# A minibinder against a bacterial ABC transporter subunit

The starting design is a helical minibinder of 72 residues. Its helix 1, the following loop and helix 4 rest against the ATP-binding protein of a bacterial branched-chain amino acid ABC transporter. All structures and binding effects here are a model's predictions, presumably reasonable guesses but not measurements.

Target: MLTIKNINTYYGKVHALKNISLHLNKGEIVTLIGANGAGKTTMLNSISAVTPPSVGKILFEGQDLAGLGPDRIVKLGICQVPEGRQVFKPLSVEDNLELGAYLRYRGREGRGDIRKDLDDIYALFPRLRERRKQAAGTLSGGEQQMLAMGRALMARPKLLLLDEPSMGLAPLVVQEIFKVIEQLRRDRGTTVLLVEQNAKAALKMADRGYVIETGKVILEGIASELLENKEVQRAYLGKDKKEIWER

Starting binder: HKMSKKEVFREIHRQFHGLSYEFAKKVIDFIDENFGGSTDEELEEAVQEKFPDFDPDAIRLLFKLVKAFLNN

The two are predicted to dock like this:
């Protein structure tokens, strides 16, 4: 599905991604975990051509992404949900969703049946259906995150890039969001690259993982094996910090 | 809370950064460059004429967004 070979990406003078190689198979949930500033968002921005890599290759379904702008990337079926629950606050929930379908493609080609797509999103996010005429700015943070995800899904992505969708949300809301991600994989065959700082929840739902530190992949593997990795447990899962005395 | 014209267009640009950006940016930039010289109705029609391949319903929703930010 996606193959990244030795990409290097600069954010200004900062060498943010350093000879990164990774891959996603069709229908996988793959997580990229690491501390804030490790290169997680830059990875998504490199794939989406927001901050294209200076060297290396990104292949999507065998096609080289070099020289393609962000609009061409979205036309190929790669959609990113950015960090920060970005919604158009003065517009209704339904207006935000509809804009996702219209603004993700040039012209009418590929937009599909908007009413059917809306009904599918409301089945995934029943809270949005209940509030469909409500201004997006009056939603809770969790509901705004669901709306940002629903807006991206209106573009019918083959590959969904999620930038810390759980950040700052209550545990039950995080569980709801992760259930939707698994449902997208199961019911739609959607491939997901999930960027998360909260490694435990992300690894529990993913098939495979990559650990990134200072712009480099330092570990990779099956998510269940990464959960049992002592370095991952110590650095990202917090196990040693809380349980020393209580045992 | 009232946003300035600059804040409105910056917020719109921020949310479409990285995805389908070319079309949204062109429409938003055209609105920004021509705002204040025509009635809202005239400007919306000019946007639709400028971008005939762009879905008219998308242009209406974009214009609804711009008006919502500017009118409170």
């Amino acid at each position: 599905m996606l193959t990244i070979k030795n990409i290097n990406t600069y954010y200004g003078k900062v060498h943010a991604l350093k000879n990164i190689s990774l891959h996603l198979n069709k229908g996988e949930i793959v997580t990229l975990i690491g501390a804030n500033g490790a290169g997680k968002t830059t990875m998504l921005n490199s794939i989406s051509a927001v901050t294209p890599p200076s060297v290396g290759k990104i292949l999507f379904e065998g096609q080289d992404l070099a020289g393609l702008g962000p609009d061409r990337i979205v036309k190929l079926g790669i959609c990113q949900v950015p960090e920060g629950r970005q919604v158009f606050k003065p517009l209704s929930v339904e207006d935000n969703l509809e804009l996702g379908a219209y603004l993700r493609y040039r012209g009418r080609e590929g937009r599909g049946d908007i009413r059917k797509d809306l009904d599918d999103i409301y089945a995934l996010f029943p809270r949005l259906r209940e509030r469909r005429k409500q201004a997006a700015g009056t939603l809770s943070g969790g509901e705004q995150q669901m709306l940002a995800m629903g807006r991206a899904l209106m573009a019918r992505p083959k590959l969904l890039l999620l930038d810390e969708p759980s950040m700052g949300l209550a545990p039950l809301v995080v569980q709801e969001i992760f259930k939707v991600i698994e449902q997208l994989r199961r019911d739609r065959g959607t491939t997901v690259l999930l960027v998360e700082q909260n490694a435990k929840a992300a690894l529990k739902m993913a098939d495979r993982g990559y650990v990134i530190e200072t712009g480099k992949v330092i570990l990779e593997g099956i998510a269940s094996e990464l959960l049992e990795n002592k370095e991952v447990q110590r650095a990202y899962l917090g196990k040693d910090k809380k349980e020393i005395w209580e045992r | 809370h009232k946003m300035s014209k600059k804040e409105v267009f910056r917020e719109i640009h921020r949310q479409f950064h990285g995805l389908s950006y070319e079309f949204a940016k062109k429409v938003i930039d055209f609105i920004d460059e021509n705002f204040g010289g025509s009635t809202d109705e005239e400007l919306e029609e000019a946007v639709q004429e400028k971008f005939p391949d762009f879905d008219p319903d998308a242009i209406r929703l974009l214009f609804k967004l711009v008006k919502a930010f500017l009118n409170n």

Binder helix 1 meets the target loop from Q86 to F88. Helix 4 lies along the target helix bearing D95, E98, L99 and Y102, and reaches target P90 and L91. Every edit is in the binder, and each mutant is compared with the reference, the best design so far.

## The loops and helix 1

Q: Binder loop residue D53 only grazes target G107. Is D53L predicted to be a tighter or a looser binder?

A: Looser, and the mutant has no dependable placement on the target. Aspartate may support the loop's shape, but its faint contact does not explain the result.

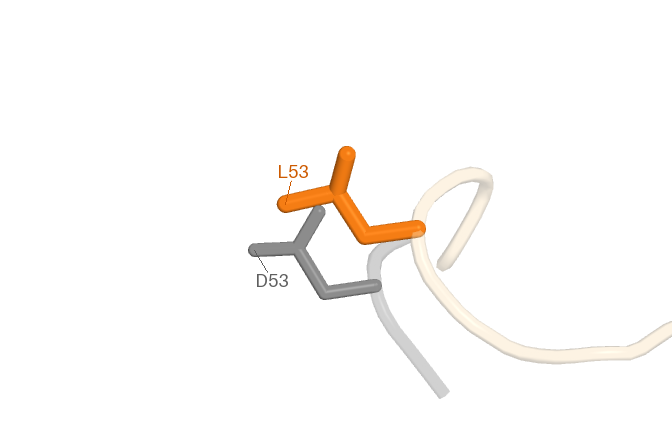
D53L, with no target residue near enough to draw; close-ups show old side chains in gray, new ones in orange and target residues in blue. Throughout, dashed lines are the polar contacts of just the one model drawn; the description keeps to bonds found in a majority of the models.

Q: Q15 in helix 1 packs against target Q86, V87 and F88, and hydrogen-bonds to R151 and the backbone of V87 and F88. Loop residue H17 touches target V50. What happens to binding with Q15V/H17V?

A: It likely goes down, and the model cannot settle on a complex. Valine cannot make glutamine's side-chain hydrogen bonds, though either edit could be responsible.

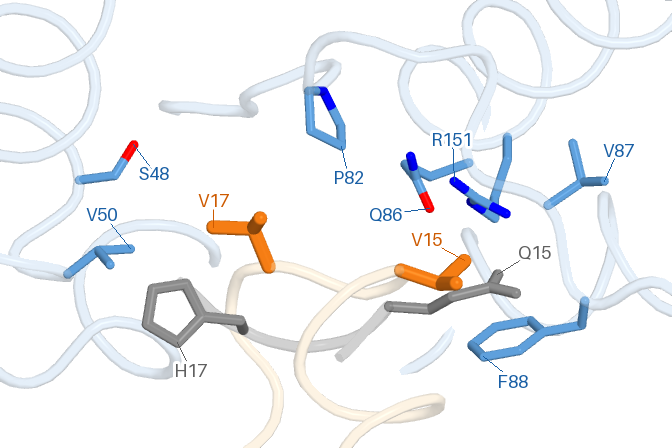
Q15V/H17V beside target V50, Q86, V87, F88 and R151.

## Helix 4 and helix 1

Q: D57 and A58 in helix 4 both lean on target Y102. Is D57R/A58L predicted to bind more strongly?

A: Yes, it appears to, and it becomes the reference. R57 forms a salt bridge with target E98, despite the like charge of target R111 nearby, while L58 packs against Y102. Charge pairing and a larger hydrophobic surface could both help; their shares are unknown.

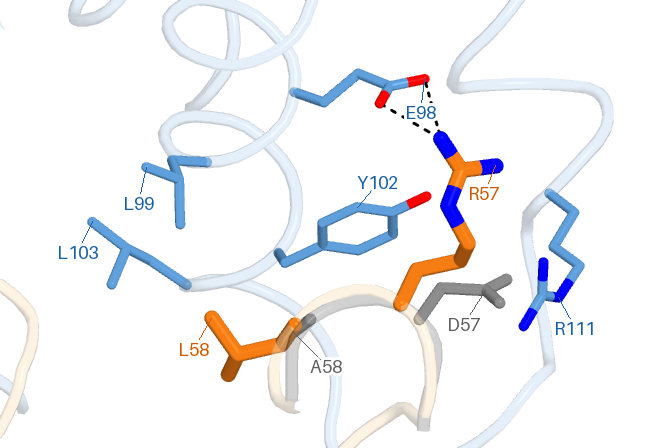
D57R/A58L with target E98, Y102 and R111.

Q: R14 in helix 1 rests on target Q86, and R57 pairs with target E98. With R14K/R57F, would the modelled complex be more or less stable?

A: Less stable. K14 still touches Q86, while F57 lies against target E98 and Y105 with no charge to offer. The lost salt bridge is a plausible cause, but this pair cannot separate the edits.

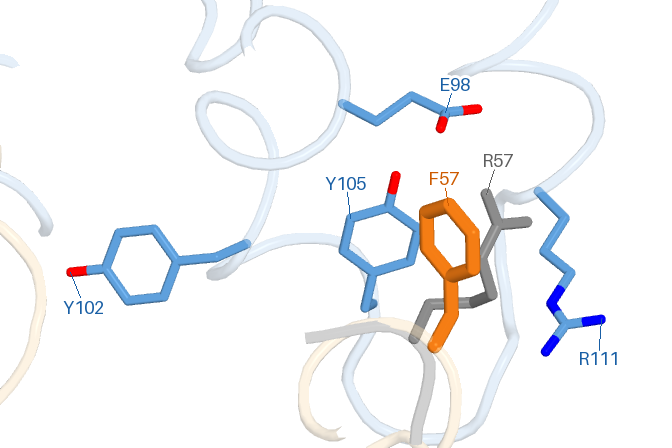
R57F with target E98, Y102, Y105 and R111.

Q: Q15 both packs against the target's Q86 to F88 loop and hydrogen-bonds to it and to R151. Is Q15M likely to make the binder stickier?

A: No, likely less sticky. M15 still touches V87 and F88, but the hydrogen bonds vanish. Binder R14 also leaves target Q86, S20 leaves target D71, and D55 loses its salt bridge to target R111. Methionine is similar in size, so the polar amide seems to be what matters, consistent with the valine mutant.

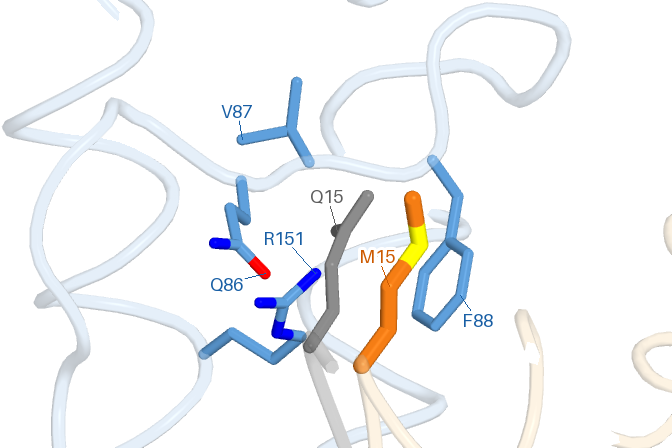
Q15M with target Q86, V87, F88 and R151.

Q: L61 in helix 4 sits against target D95, E98 and L99. Is L61Q predicted to bind more tightly or more loosely?

A: Far more loosely, with no reliable bound arrangement. Leucine probably fits against L99 and the nonpolar parts of the acidic side chains, where burying a polar amide would be costly.

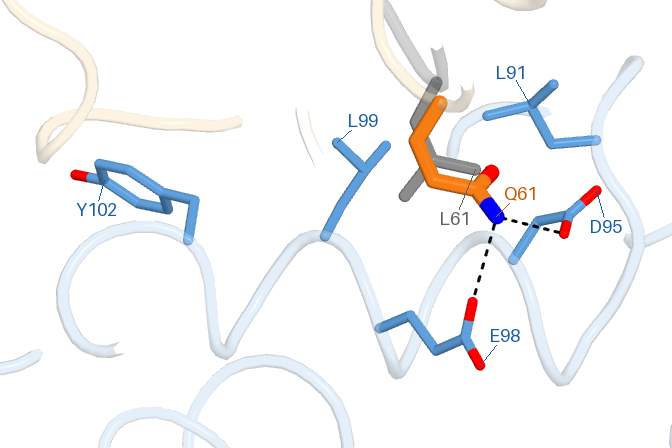
L61Q with target D95, E98 and L99.

Q: R57 bridges to target E98 and lies near target R111. What happens to binding with R57F alone?

A: It likely goes down. F57 packs against target E98, Y105 and R111, but neither that packing nor the removal of like charge appears to repay the lost salt bridge. This edit could by itself account for the drop with R14K/R57F.

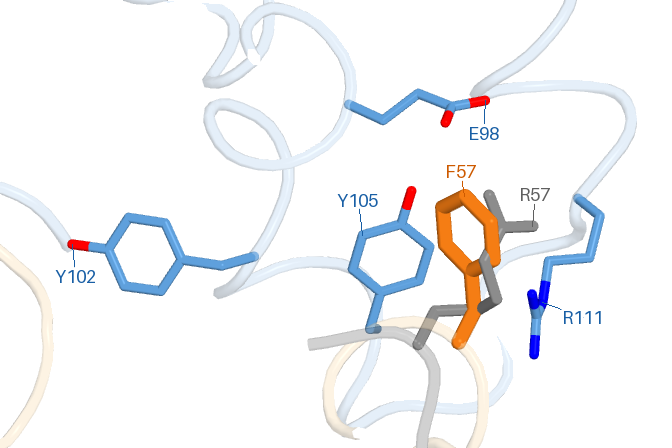
R57F with target E98, Y105 and R111.

## Around target F88 and D71

Q: F16, just after helix 1, touches target F88 and L99. Is F16L predicted to bind more strongly?

A: Yes, it appears to, and the edit is carried forward. L16 keeps F88 and exchanges L99 for target R151, while binder S20 leaves target D71. The smaller hydrophobic side chain may fit more easily, though the contacts give no clear reason.

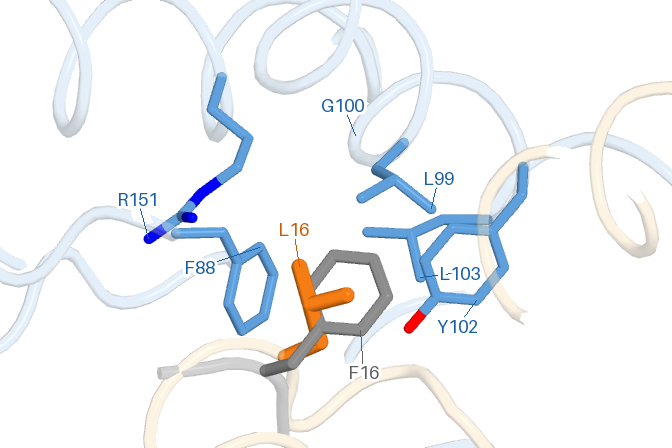
F16L with target F88, L99 and R151.

Q: Loop residue L19 brushes target D71 and L103. Would L19E make the predicted complex more or less stable?

A: Less stable. E19 forms a salt bridge with target R106, which binder L58 now also touches, but it presses against the negatively charged D71. The hydrogen bonds from binder R14 to target Q86 and from binder H17 to D71 disappear, as does L16's contact with target R151. Repulsion may be shifting the loop, outweighing the new bridge.

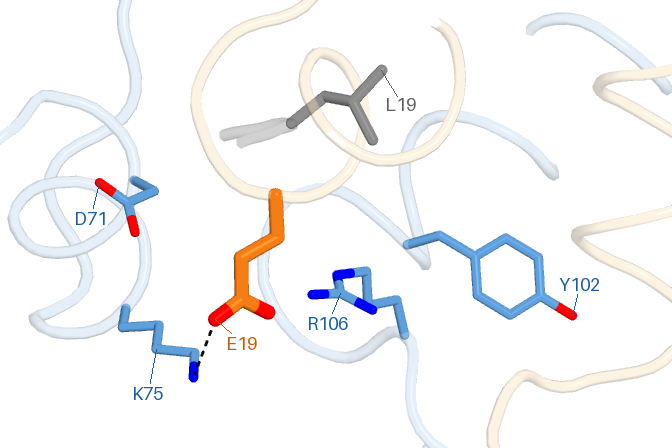
L19E with target D71 and R106.

Q: E11 in helix 1 makes only glancing contact with target F88. Is E11G likely to make the binder stickier?

A: No, likely less sticky. G11 is just as marginal a contact, but binder Q15 loses its hydrogen bond to the F88 backbone and binder F69 no longer packs against F88. Glycine may loosen the helix that positions Q15.

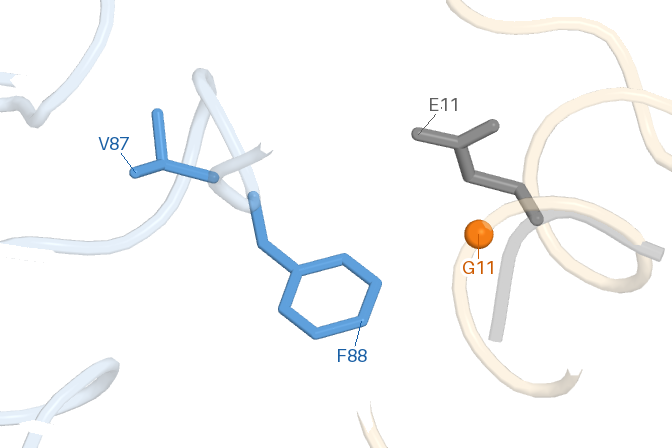
E11G with target V87 and F88.

Q: F69 in helix 4 covers target F88 and P90. Is F69Y predicted to be a tighter or a looser binder?

A: Tighter, making it the new reference. Y69 has the same partners, so the contacts leave the gain unexplained. Its hydroxyl may suit a partly exposed position while the ring preserves the packing.

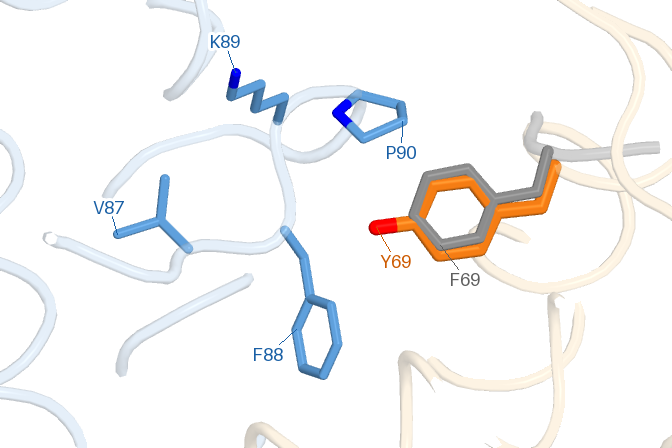
F69Y with target F88 and P90.

## Helix 4, the loops and the outer surface

Q: A68 in helix 4 rests on target P90. What happens to binding with A68S?

A: It likely stays put, and the reference keeps alanine. S68 also touches P90, suggesting that either small side chain fits.

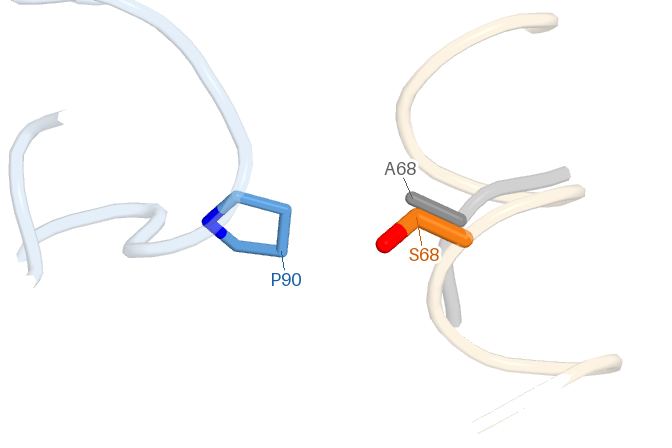
A68S with target P90.

Q: H17 packs against target V50 and Q80 and shares a backbone hydrogen bond with target D71. Is H17P predicted to bind more strongly?

A: Yes, it appears to, and proline is kept. P17 only skims target P70, D71, V74 and Y102, but its neighbours find new partners. Binder L16 packs against Y102, the G18 backbone hydrogen-bonds to Y102, and L58 reaches target Y105. Q15 gives up its bond to the target F88 backbone, and L16 leaves target R151. Proline's restricted backbone probably holds the loop in a shape that suits Y102.

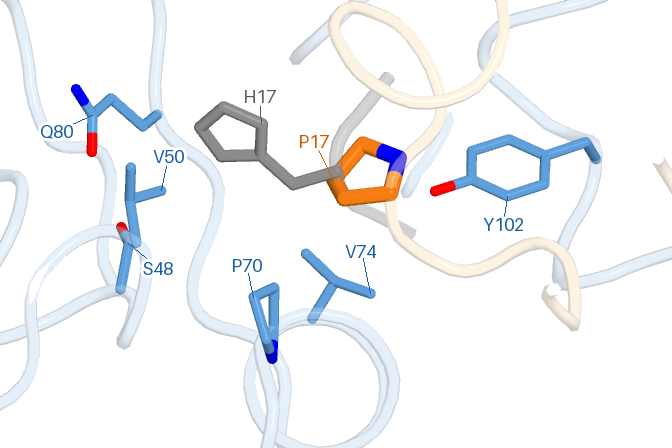
H17P with target V50, P70, V74, Q80 and Y102.

Q: Binder loop residue S38 has no lasting contact with the target. Would S38I make the modelled complex more or less stable?

A: About equally stable, so serine stays. I38 finds no partner either, which presumably leaves its hydrophobic surface unused.

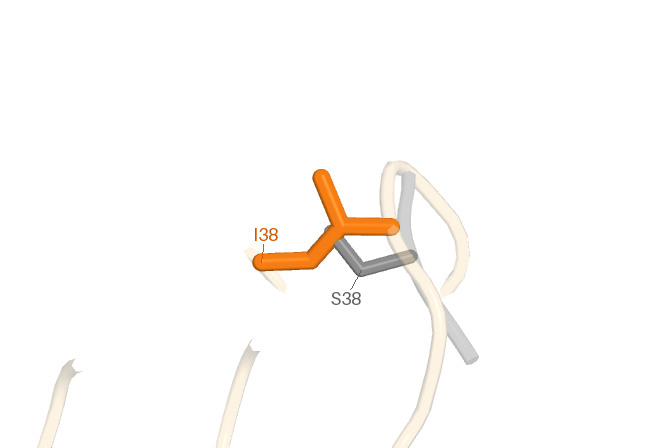
S38I, with no target residue near enough to draw.

Q: K26 in helix 2 makes no consistent target contact. Is K26N likely to make the binder stickier?

A: No, likely unchanged, and the reference stands. N26 also stays clear of the target, so the charge here seems unimportant.

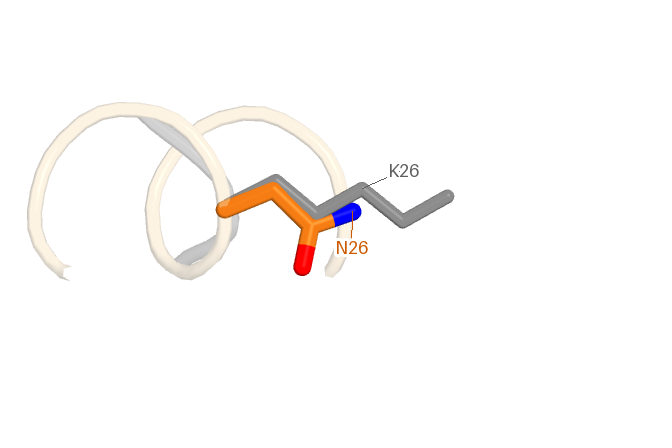
K26N, with no target residue within drawing range.

Q: L61 spans target D95, E98 and L99. Is L61V predicted to bind more tightly or more loosely?

A: More loosely. V61 keeps D95 and L99 but no longer reaches E98, and new contacts from binder L16 and L62 to L99 do not compensate. Together with L61Q, this suggests the site needs both a nonpolar side chain and leucine's reach.

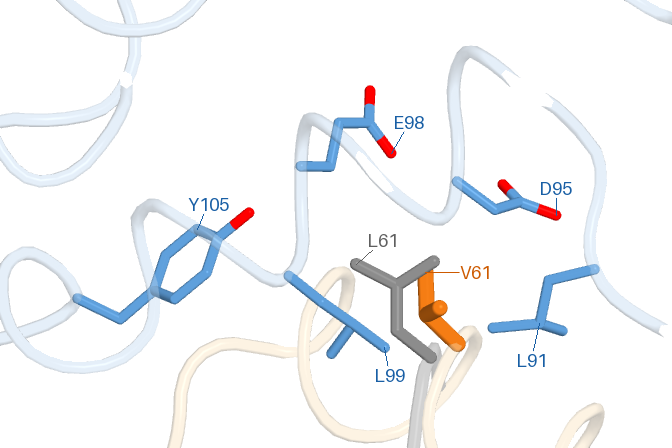
L61V with target D95, E98 and L99.

Q: H1, at the binder's N-terminus, has no regular target partner, while A68 touches target P90. What happens to binding with H1G/A68S?

A: It likely stays put, and neither edit is kept. G1 remains off the interface and S68 still meets P90, in line with A68S alone.

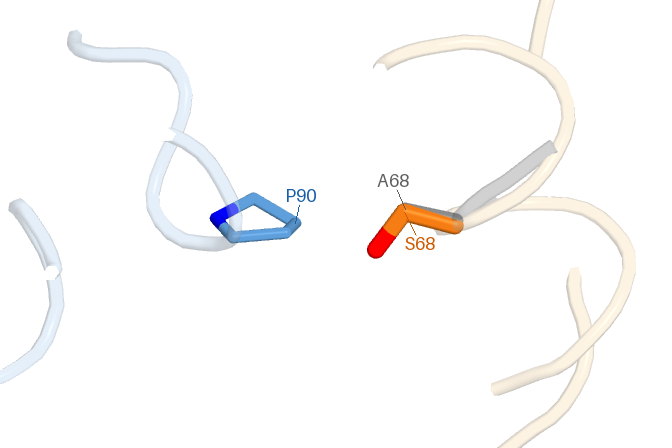
A68S beside target P90.

## What this target wants

The best design carries F16L/H17P/D57R/A58L/F69Y. It is predicted to bind far better than the start, with a confidently modelled interface.

Final binder: HKMSKKEVFREIHRQLPGLSYEFAKKVIDFIDENFGGSTDEELEEAVQEKFPDFDPRLIRLLFKLVKAYLNN

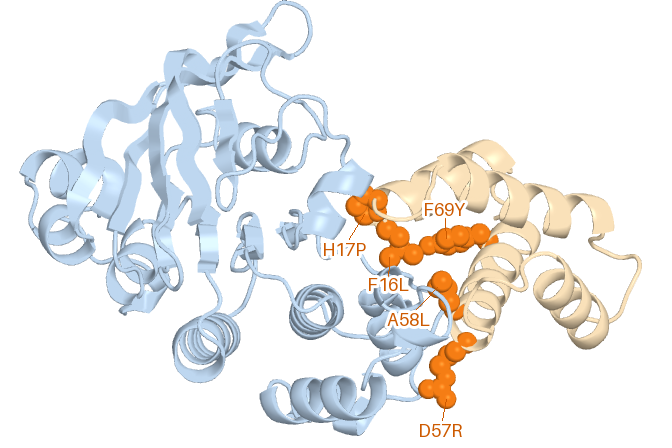
The final complex, with the target in pale blue, the binder in pale orange and changed side chains as orange spheres.

The predictions favor a hydrophobic middle with well-placed polar partners around it. Binder position 15 wants glutamine, hydrogen-bonding to target R151 and the V87 backbone, while R14 bonds to target Q86. Position 61 wants leucine against target D95, E98 and L99. Position 57 prefers arginine to phenylalanine opposite target E98, alongside salt bridges from binder K64 to target D95 and binder D55 to target R111.

Target F88 is covered by binder L16, L65 and Y69, with leucine favored over phenylalanine at 16 and tyrosine at 69. Target Y102 gathers binder L16, L19, L58 and the G18 backbone, apparently helped by proline at 17. Position 68 accepts alanine or serine, and the edits tried at 1, 26 and 38 make little predicted difference.

The predictions argue against removing the amide at 15, making 61 polar or shorter, and placing an acid at 19 near target D71. They also disfavor glycine at 11 and leucine at 53, so even a residue that scarcely meets the target can matter.